The target is a DUF6455 domain-containing protein from Rubellimicrobium.

Target sequence: MTLSERLDAWRERRELRREFARVTSDEIDDYGLSYGEFRALALMPTEQLARMDEMARINGLDPARLDRDRALRIAAALTCTRCREQGRCREALDGGALAPETGFCPNVETYRMLAAE

Starting minibinder sequence: MSYKEKILKILKEAEELLKKKVSKKERKETVKKVKKLKKELEKIKKKHGIVLPYSAILNRYLREPFPANGRPNGIAVELVKFHIRWVKRIKENQ

A model of the two together, with the target as the first chain:
């Protein structure tokens, strides 16, 4: 890995941490996140978070809706960090996938249900 | 009682147990009740082929449902509420 690539990775991790910077110590304790879970969320690349939002949009859900259900955003993000289809997700979104083509994603049924509410 | 009504009853009872902080004296017994409800819920889900989103995540948090000095786990509370909404939307034999 080149120096430039390491700086980009560090920058992305810092941006992810800033997105979670509003989480208080009381909220972390109240959620009972393990260290591994917190670290996985904190280290999510900005691009992976953006793909989550785009998957939600394709499936009819305004991503801001997940911000109102913080636990659902955490659950969807944790699921995304464990997902074995990240390459397929990236390729599908780059190719302009429509909702029927997103069935591989473990979060889309949640997005569709929330959109129908 | 239908499986949908049974699941909703279990989820609403779990929501009630997770509603407020539990005292140190009451914690062990309340955790035991939550774990029993979790086991009953999994049994009914398996029997009827019901899949609820994020069940593995919820089940992990229900192992320690009062992590901060007896305060309910916030993820567990909200996922139970989400499951109630999800189950209400399951279409009955139509």
């Amino acid at each position: 890995m080149t120096l430039s690539e390491r700086l980009d990775a560090w920058r992305e991790r810092r941006e992810l941490r800033r997105e979670f910077a509003r989480v208080t110590s009381d909220e972390i304790d109240d959620y009972g996140l393990s260290y591994g879970e917190f670290r996985a969320l904190a280290l999510m690349p900005t691009e992976q978070l953006a793909r989550m939002d785009e998957m939600a949009r394709i499936n009819g859900l305004d991503p801001a809706r997940l911000d109102r259900d913080r636990a659902l955003r955490i659950a969807a993000a944790l699921t995304c960090t464990r997902c074995r289809e990240q390459g397929r997700c990236r390729e599908a979104l780059d190719g302009g996938a429509l909702a029927p083509e997103t069935g591989f994603c473990p979060n889309v049924e949640t997005y569709r249900m929330l959109a129908a509410e | 009682m239908s499986y949908k009504e049974k699941i909703l009853k279990i989820l609403k009872e779990a929501e009630e147990l997770l509603k407020k902080k539990v005292s140190k004296k009451e914690r062990k017994e309340t955790v035991k009740k939550v774990k029993k409800l979790k086991k009953e819920l999994e049994k009914i889900k398996k029997k009827h082929g019901i899949v609820l989103p994020y069940s593995a995540i919820l089940n992990r948090y229900l192992r320690e449902p009062f992590p901060a000095n007896g305060r309910p786990n916030g993820i567990a509370v909200e996922l139970v509420k989400f499951h109630i909404r999800w189950v209400k939307r399951i279409k009955e034999n139509q």

Every structure here is a computed model, and every effect comes from comparing predicted interfaces, with nothing measured.

We begin with Y61D/F82Y, a pair predicted to diminish binding sharply. Tyr61, on the binder's third helix, rests against the target's Leu33 and hydrogen-bonds to Glu37. The shorter, negative aspartate holds no lasting contact. On the fourth helix, Phe82 lies against the target's Leu72, Thr110, Met113 and Leu114, whereas tyrosine keeps only the leucines and bonds to Glu117. Either mutation could be responsible, and the starting design remains the incumbent.

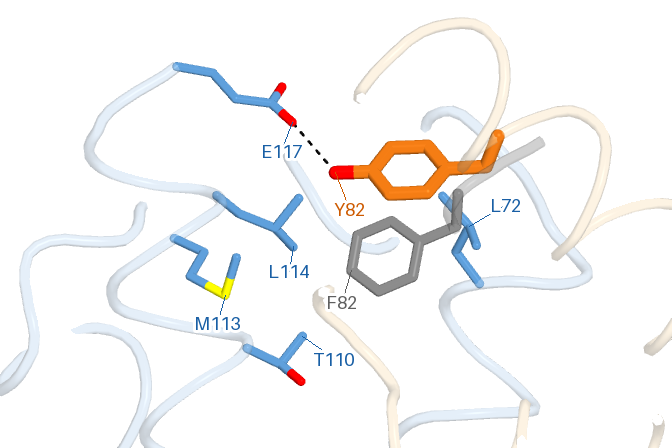
F82Y, with the old side chain in gray, the new one in orange, and the target's Leu72, Thr110, Met113, Leu114 and Glu117 in blue. Each close-up shows one of several predicted models, with close polar atoms joined by dashes; some don't hold up in repeat predictions, and the text doesn't count them.

With P53L/F82Y, predicted binding again diminishes greatly. Pro53, in a binder loop, only grazes the target's Thr110, and replacing it removes a constraint on the backbone. But this variant cannot be placed on the target with confidence, so we have no new contacts to interpret and cannot separate the two mutations.

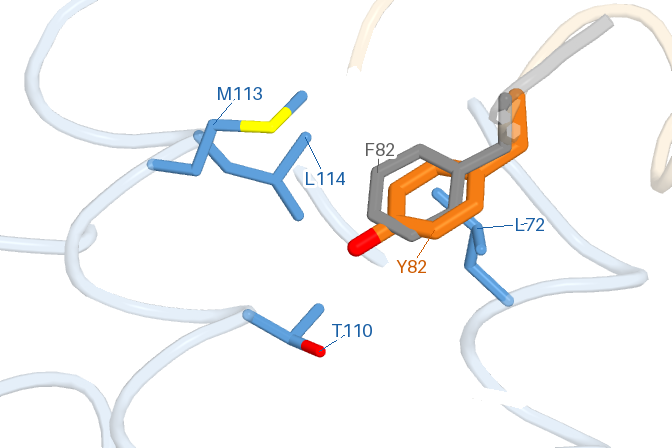
F82Y laid onto the earlier design's pose, beside the target's Leu72, Thr110, Met113 and Leu114.

Next door in that loop, Y54R is predicted to diminish binding severely. Tyrosine lies against the target's Ala75, Ala76 and Thr110 and hydrogen-bonds to Asn107 and Thr110. Arginine reaches elsewhere, bonding to the backbone of Gly103 and Cys105, touching Pro106 and forming a salt bridge with Glu109. Apparently these new partners cannot make up for leaving the original site.

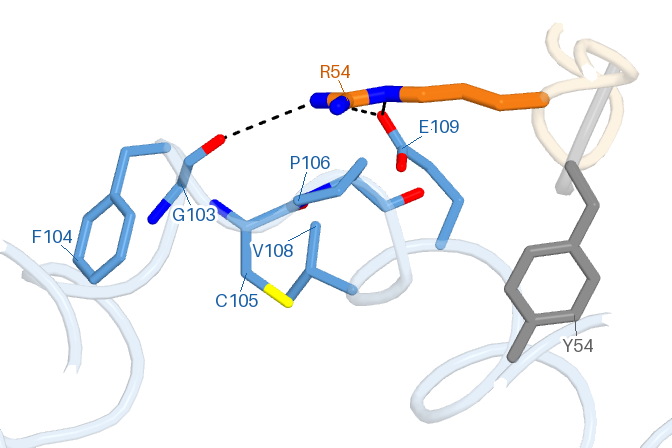
Y54R with the old binder laid onto the new pose, near the target's Gly103, Cys105, Pro106 and Glu109.

F82L brings a large drop in predicted binding. Leucine is still hydrophobic, but where the ring fills a patch of the target, it merely brushes Leu72 and Leu114. The binder's Tyr54 also loses its bond to Thr110, and its Arg89 leaves Met113. The cost may therefore reflect these wider changes as much as the missing ring.

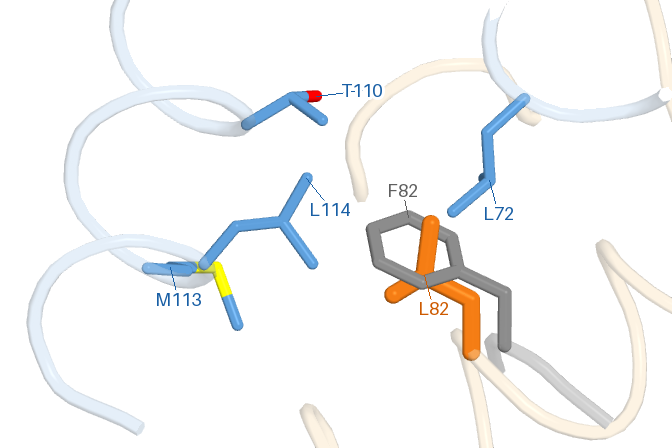
F82L beside the target's Leu72, Thr110, Met113 and Leu114.

Farther along the fourth helix, R89E is expected to diminish binding. Arginine leans on the target's Met113, while glutamate finds no stable partner. The mutation also brings negative charge toward the target's Glu117, which may be unwelcome.

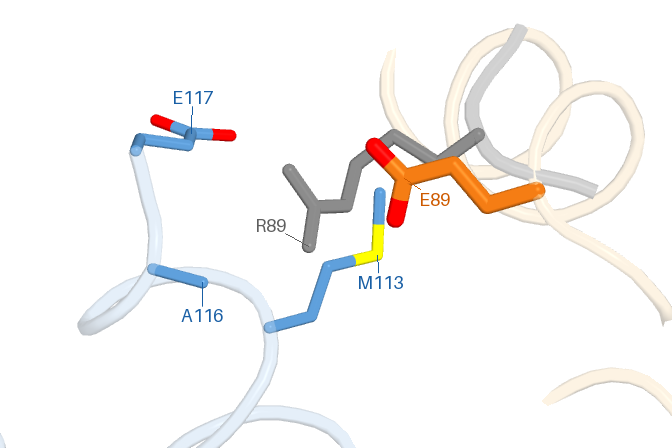
R89E near the target's Met113, Ala116 and Glu117.

Predicted binding also diminishes with E78M. The binder's Glu78 touches the target's Ala71 and sits close to the like-charged Asp69. Methionine removes that pairing, keeps Ala71 and adds Leu72. That sounds attractive, so the contacts do not explain the loss.

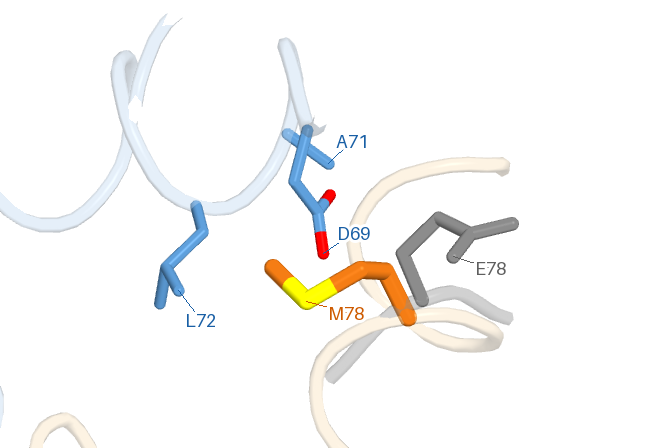
E78M among the target's Asp69, Ala71 and Leu72.

Back in the loop, Y54D is predicted to diminish binding heavily. Aspartate gives up the tyrosine's packing and hydrogen bonds and just skims the target's Pro106. Elsewhere, the binder's Tyr61 loses its bond to Glu37, and its Asn73 loses one to the Tyr31 backbone. As with arginine, the likely problem is that a charged side chain fails to engage the target's Asn107 and Thr110.

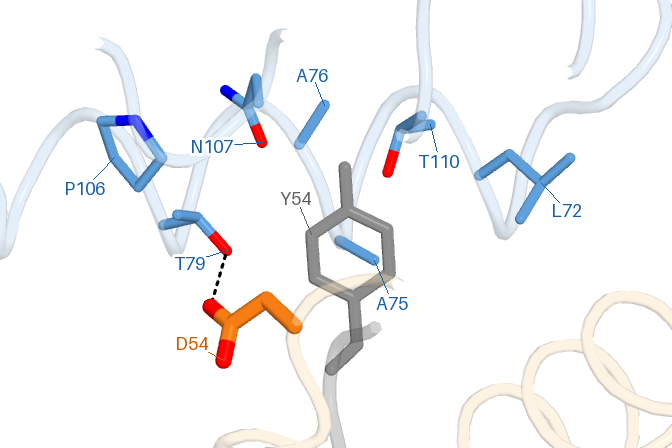
Y54D with the target's Ala75, Ala76, Pro106, Asn107 and Thr110.

For K38Q/W86F, the prediction is greatly diminished binding. Position 38, on the binder's second helix, makes no persistent target contact with either side chain. Trp86, on the fourth, lies against the target's Glu109 and Met113, while phenylalanine touches Met113 and Glu117. The whole pose shifts, bringing the binder's Val51 and Pro53 against the target and breaking Tyr54's hydrogen bonds. That rearrangement may explain the drop, but we cannot assign it to one mutation.

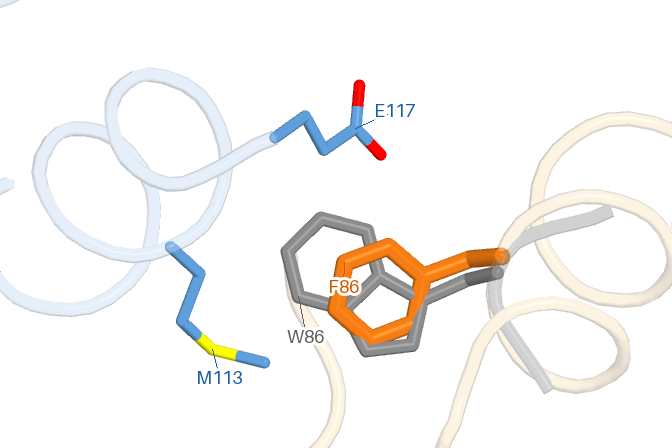
W86F with the old binder laid onto the new pose, beside the target's Met113 and Glu117.

E78Q leaves predicted binding essentially unchanged. Glutamine keeps glutamate's shape and its contact with the target's Ala71 while removing the negative charge near Asp69. Taken with the methionine result, this suggests that the repulsion costs little and that a polar side chain suits the position. The incumbent stays.

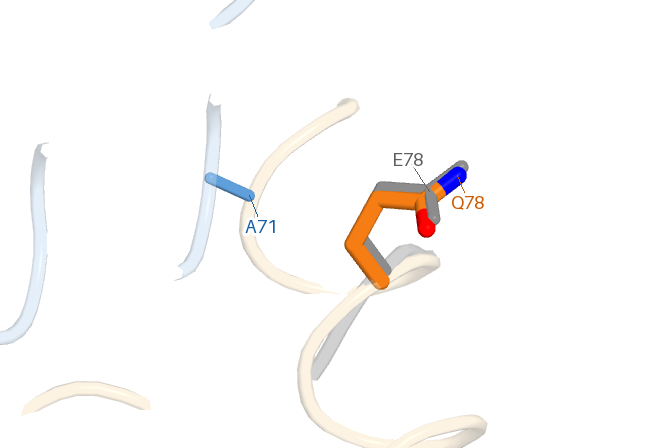
E78Q against the target's Ala71.

W86K is expected to diminish binding substantially. Lysine still touches the target's Met113 and forms a salt bridge with Glu109, which tryptophan simply rests against. A plausible reading is that a flexible chain with an exposed charge pair is a poor substitute for a broad aromatic surface.

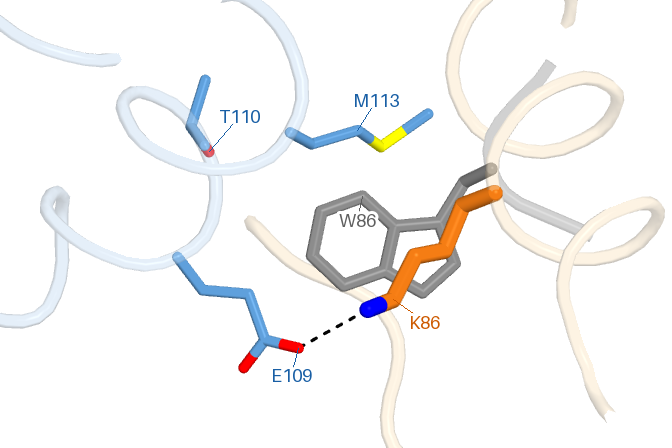
W86K beside the target's Glu109, Thr110 and Met113.

Y54Q/P67N is predicted to boost binding. Glutamine gives up the tyrosine's packing but keeps the hydrogen bonds to the target's Asn107 and Thr110, and adds one to Thr79. Its neutral amide can both donate and accept, which suits these polar partners.

In another binder loop, Pro67 only grazes the target's Asp29, Asp30 and Gly32, whereas asparagine bonds to the backbone of both aspartates. The binder's Leu79 also settles against Ala75, while its Arg89 eases away from Met113. Both mutations offer a plausible gain, and neither is tested alone. We carry them forward together as the new incumbent.

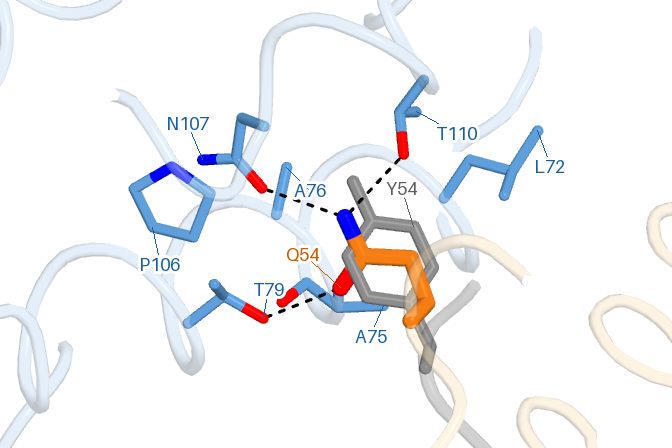
Y54Q among the target's Ala75, Ala76, Thr79, Asn107 and Thr110.

On this background, F82A makes little difference to predicted binding. Alanine abandons nearly all of the ring's packing, retaining a faint touch on the target's Leu72. However, the binder's Trp86 now reaches Leu114 and bonds to Glu117, and its Asn67 rests against Asp30, which may compensate. Remember that leucine was tested in the starting design, so the two results are not directly comparable. The incumbent keeps Phe82.

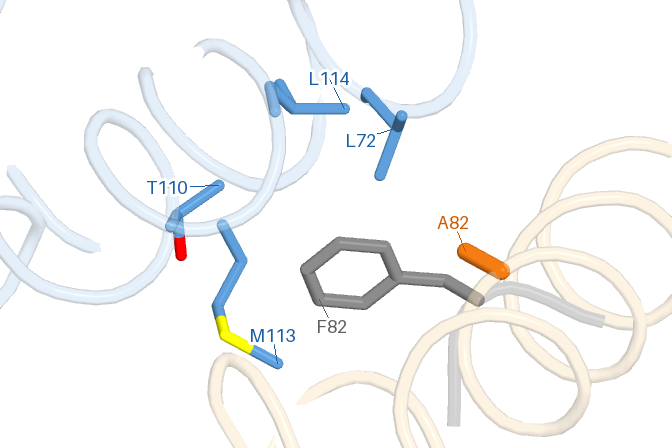
F82A facing the target's Leu72, Thr110, Met113 and Leu114.

Predicted binding holds about level with R89H, which is not adopted. In the incumbent, Arg89 only brushes the target's Met113, Ala116 and Glu117, and histidine makes no sustained contact. There seems to be little here to lose.

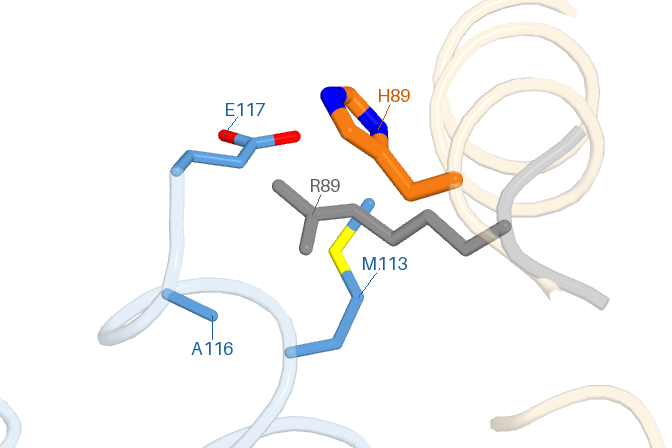
R89H near the target's Met113, Ala116 and Glu117.

At the same position, R89W is predicted to diminish binding. Tryptophan turns arginine's glancing contacts into packing against the target's Ala116, so lost contact does not account for the result. Perhaps a bulky hydrophobic ring is poorly suited to this edge of the interface.

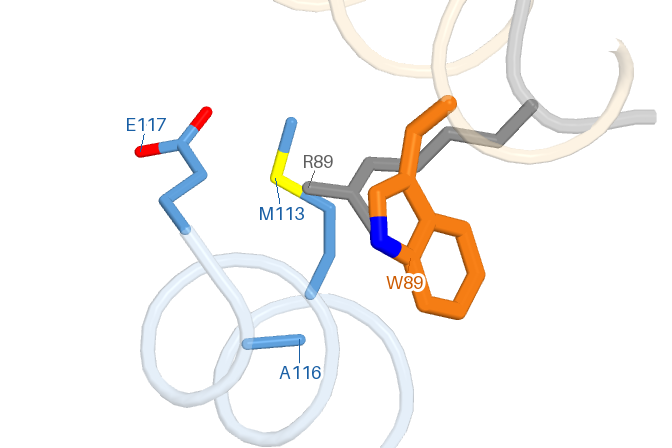
R89W beside the target's Met113, Ala116 and Glu117.

L79Y diminishes computed binding by a wide margin. Leu79, on the binder's fourth helix, sits against the target's Ala75. Tyrosine keeps that contact and adds Leu72, while the binder's Arg60 stops packing against Glu37. The larger ring may be hard to accommodate between the helices, although the contacts alone do not establish that.

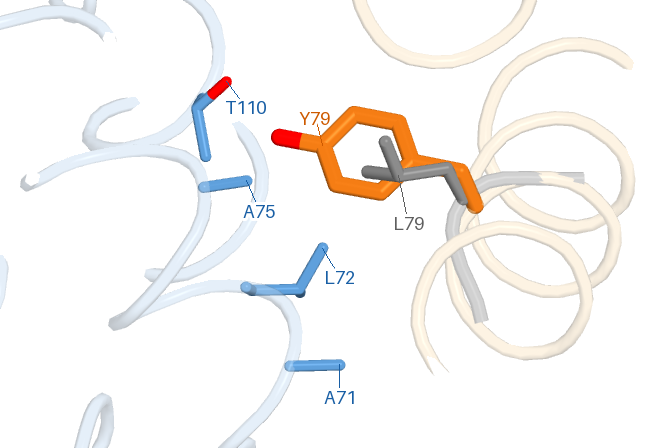
L79Y with the target's Ala71, Leu72, Ala75 and Thr110.

G74S is predicted to boost binding. Gly74, at the start of the binder's fourth helix, makes a backbone-to-backbone hydrogen bond with the target's Asp30. Serine preserves it, adds bonds to that residue's backbone and side chain, and nestles against it. A small hydroxyl seems well matched to an aspartate already held so close.

Nearby, the binder's Tyr61 and Asn73 gain contact with Gly32 and its Ile75 with Ala71, although Asn73 loses its bond to the Tyr31 backbone. This mutation is tested alone, so it earns the credit, and Ser74 joins Gln54 and Asn67 in the incumbent.

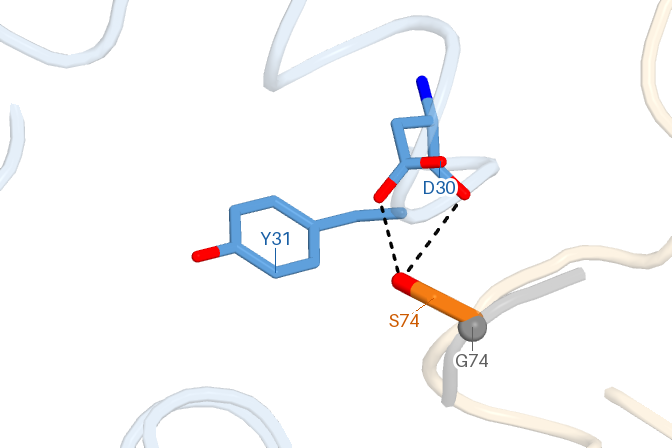
G74S beside the target's Asp30 and Tyr31.

With I75F/F82Y, binding is expected to diminish. The binder's Ile75 fits against the target's Tyr31, Ala71 and Ile74, and phenylalanine extends that to Leu33 and Leu78. Tyr82, meanwhile, keeps Leu72 but leaves Thr110, Met113 and Leu114, bonding instead to Asp69. The binder's Ile57 also loses Ala75. The added bulk may redistribute the packing without improving it, though neither mutation is isolated.

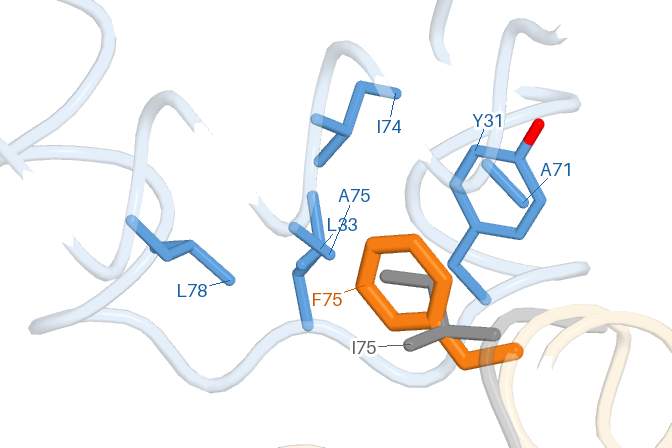
I75F among the target's Tyr31, Leu33, Ala71, Ile74 and Leu78.

N73K/W86F has no appreciable effect on predicted binding. Asn73, in the loop before the binder's fourth helix, touches the target's Tyr31 and Gly32. Lysine keeps only Gly32, while the binder's Ile75 gains a backbone bond to Tyr31. Phenylalanine at 86 rests on Met113 just as tryptophan does, suggesting that a smaller ring can serve in this setting, though the two mutations could offset each other. The incumbent stands.

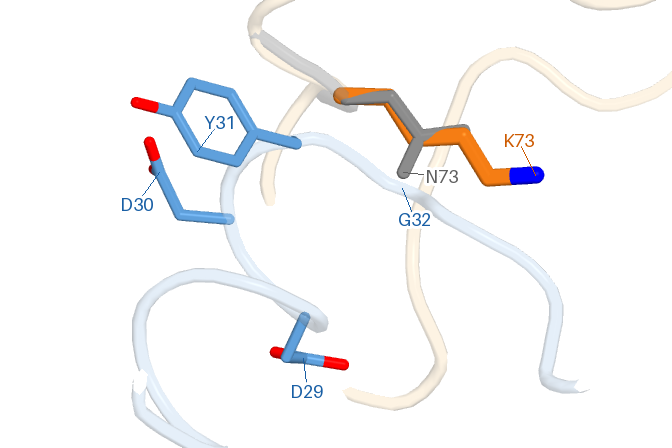
N73K near the target's Asp29, Asp30, Tyr31 and Gly32.

The best design overall is therefore Y54Q/P67N/G74S, which has a confidently modelled interface and is predicted to bind better than the starting design.

Final sequence: MSYKEKILKILKEAEELLKKKVSKKERKETVKKVKKLKKELEKIKKKHGIVLPQSAILNRYLREPFNANGRPNSIAVELVKFHIRWVKRIKENQ

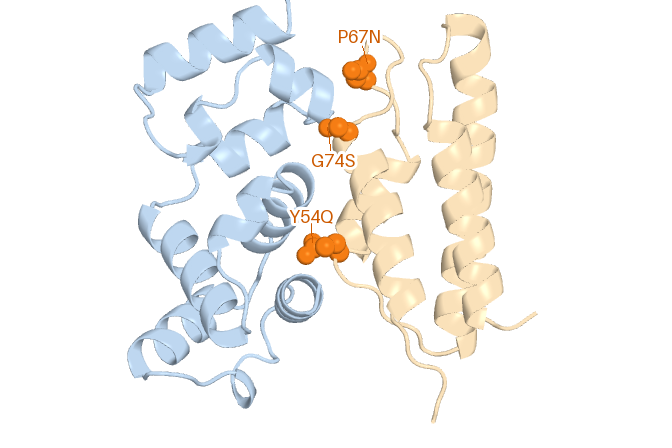
The final complex, with the target in pale blue, the binder in pale orange and the side chains that differ from the start as orange spheres.

So what does this target want? The predictions favor neutral hydrogen-bonding side chains at two sites. Around the target's Asp29 and Asp30, the clearest evidence is for serine at binder position 74, accompanied by Asn67 and a salt bridge from Arg71. At the target's Thr79, Asn107 and Thr110, they favor Gln54, whose benefit is seen only together with Asn67. The binder's Arg60 and Tyr61 also hold Glu37, and its Arg85 pairs with Glu117, though none of these is tested alone.

Between the polar sites, the favored design uses aliphatic side chains, with Ile57 and Leu79 on the target's Ala75, and Ile75 against Tyr31, Ala71 and Ile74. An aromatic ring at binder position 86 covers Met113. Phenylalanine is a sound choice at 82 for the patch around Leu72 and Leu114, although alanine is tolerated once Gln54 and Asn67 are present. Position 78 accepts glutamate or glutamine, and 89 accepts arginine or histidine.

The predictions argue against arginine or aspartate at 54, methionine at 78, tyrosine at 79, lysine at 86, and glutamate or tryptophan at 89. Leucine at 82 fares badly in the starting design, and every pair containing Tyr82 loses ground. Extra bulk or a new salt bridge is no guarantee here. What the predictions reward is adding well-placed hydrogen bonds while keeping those that already hold the target's Asp30, Asn107 and Thr110.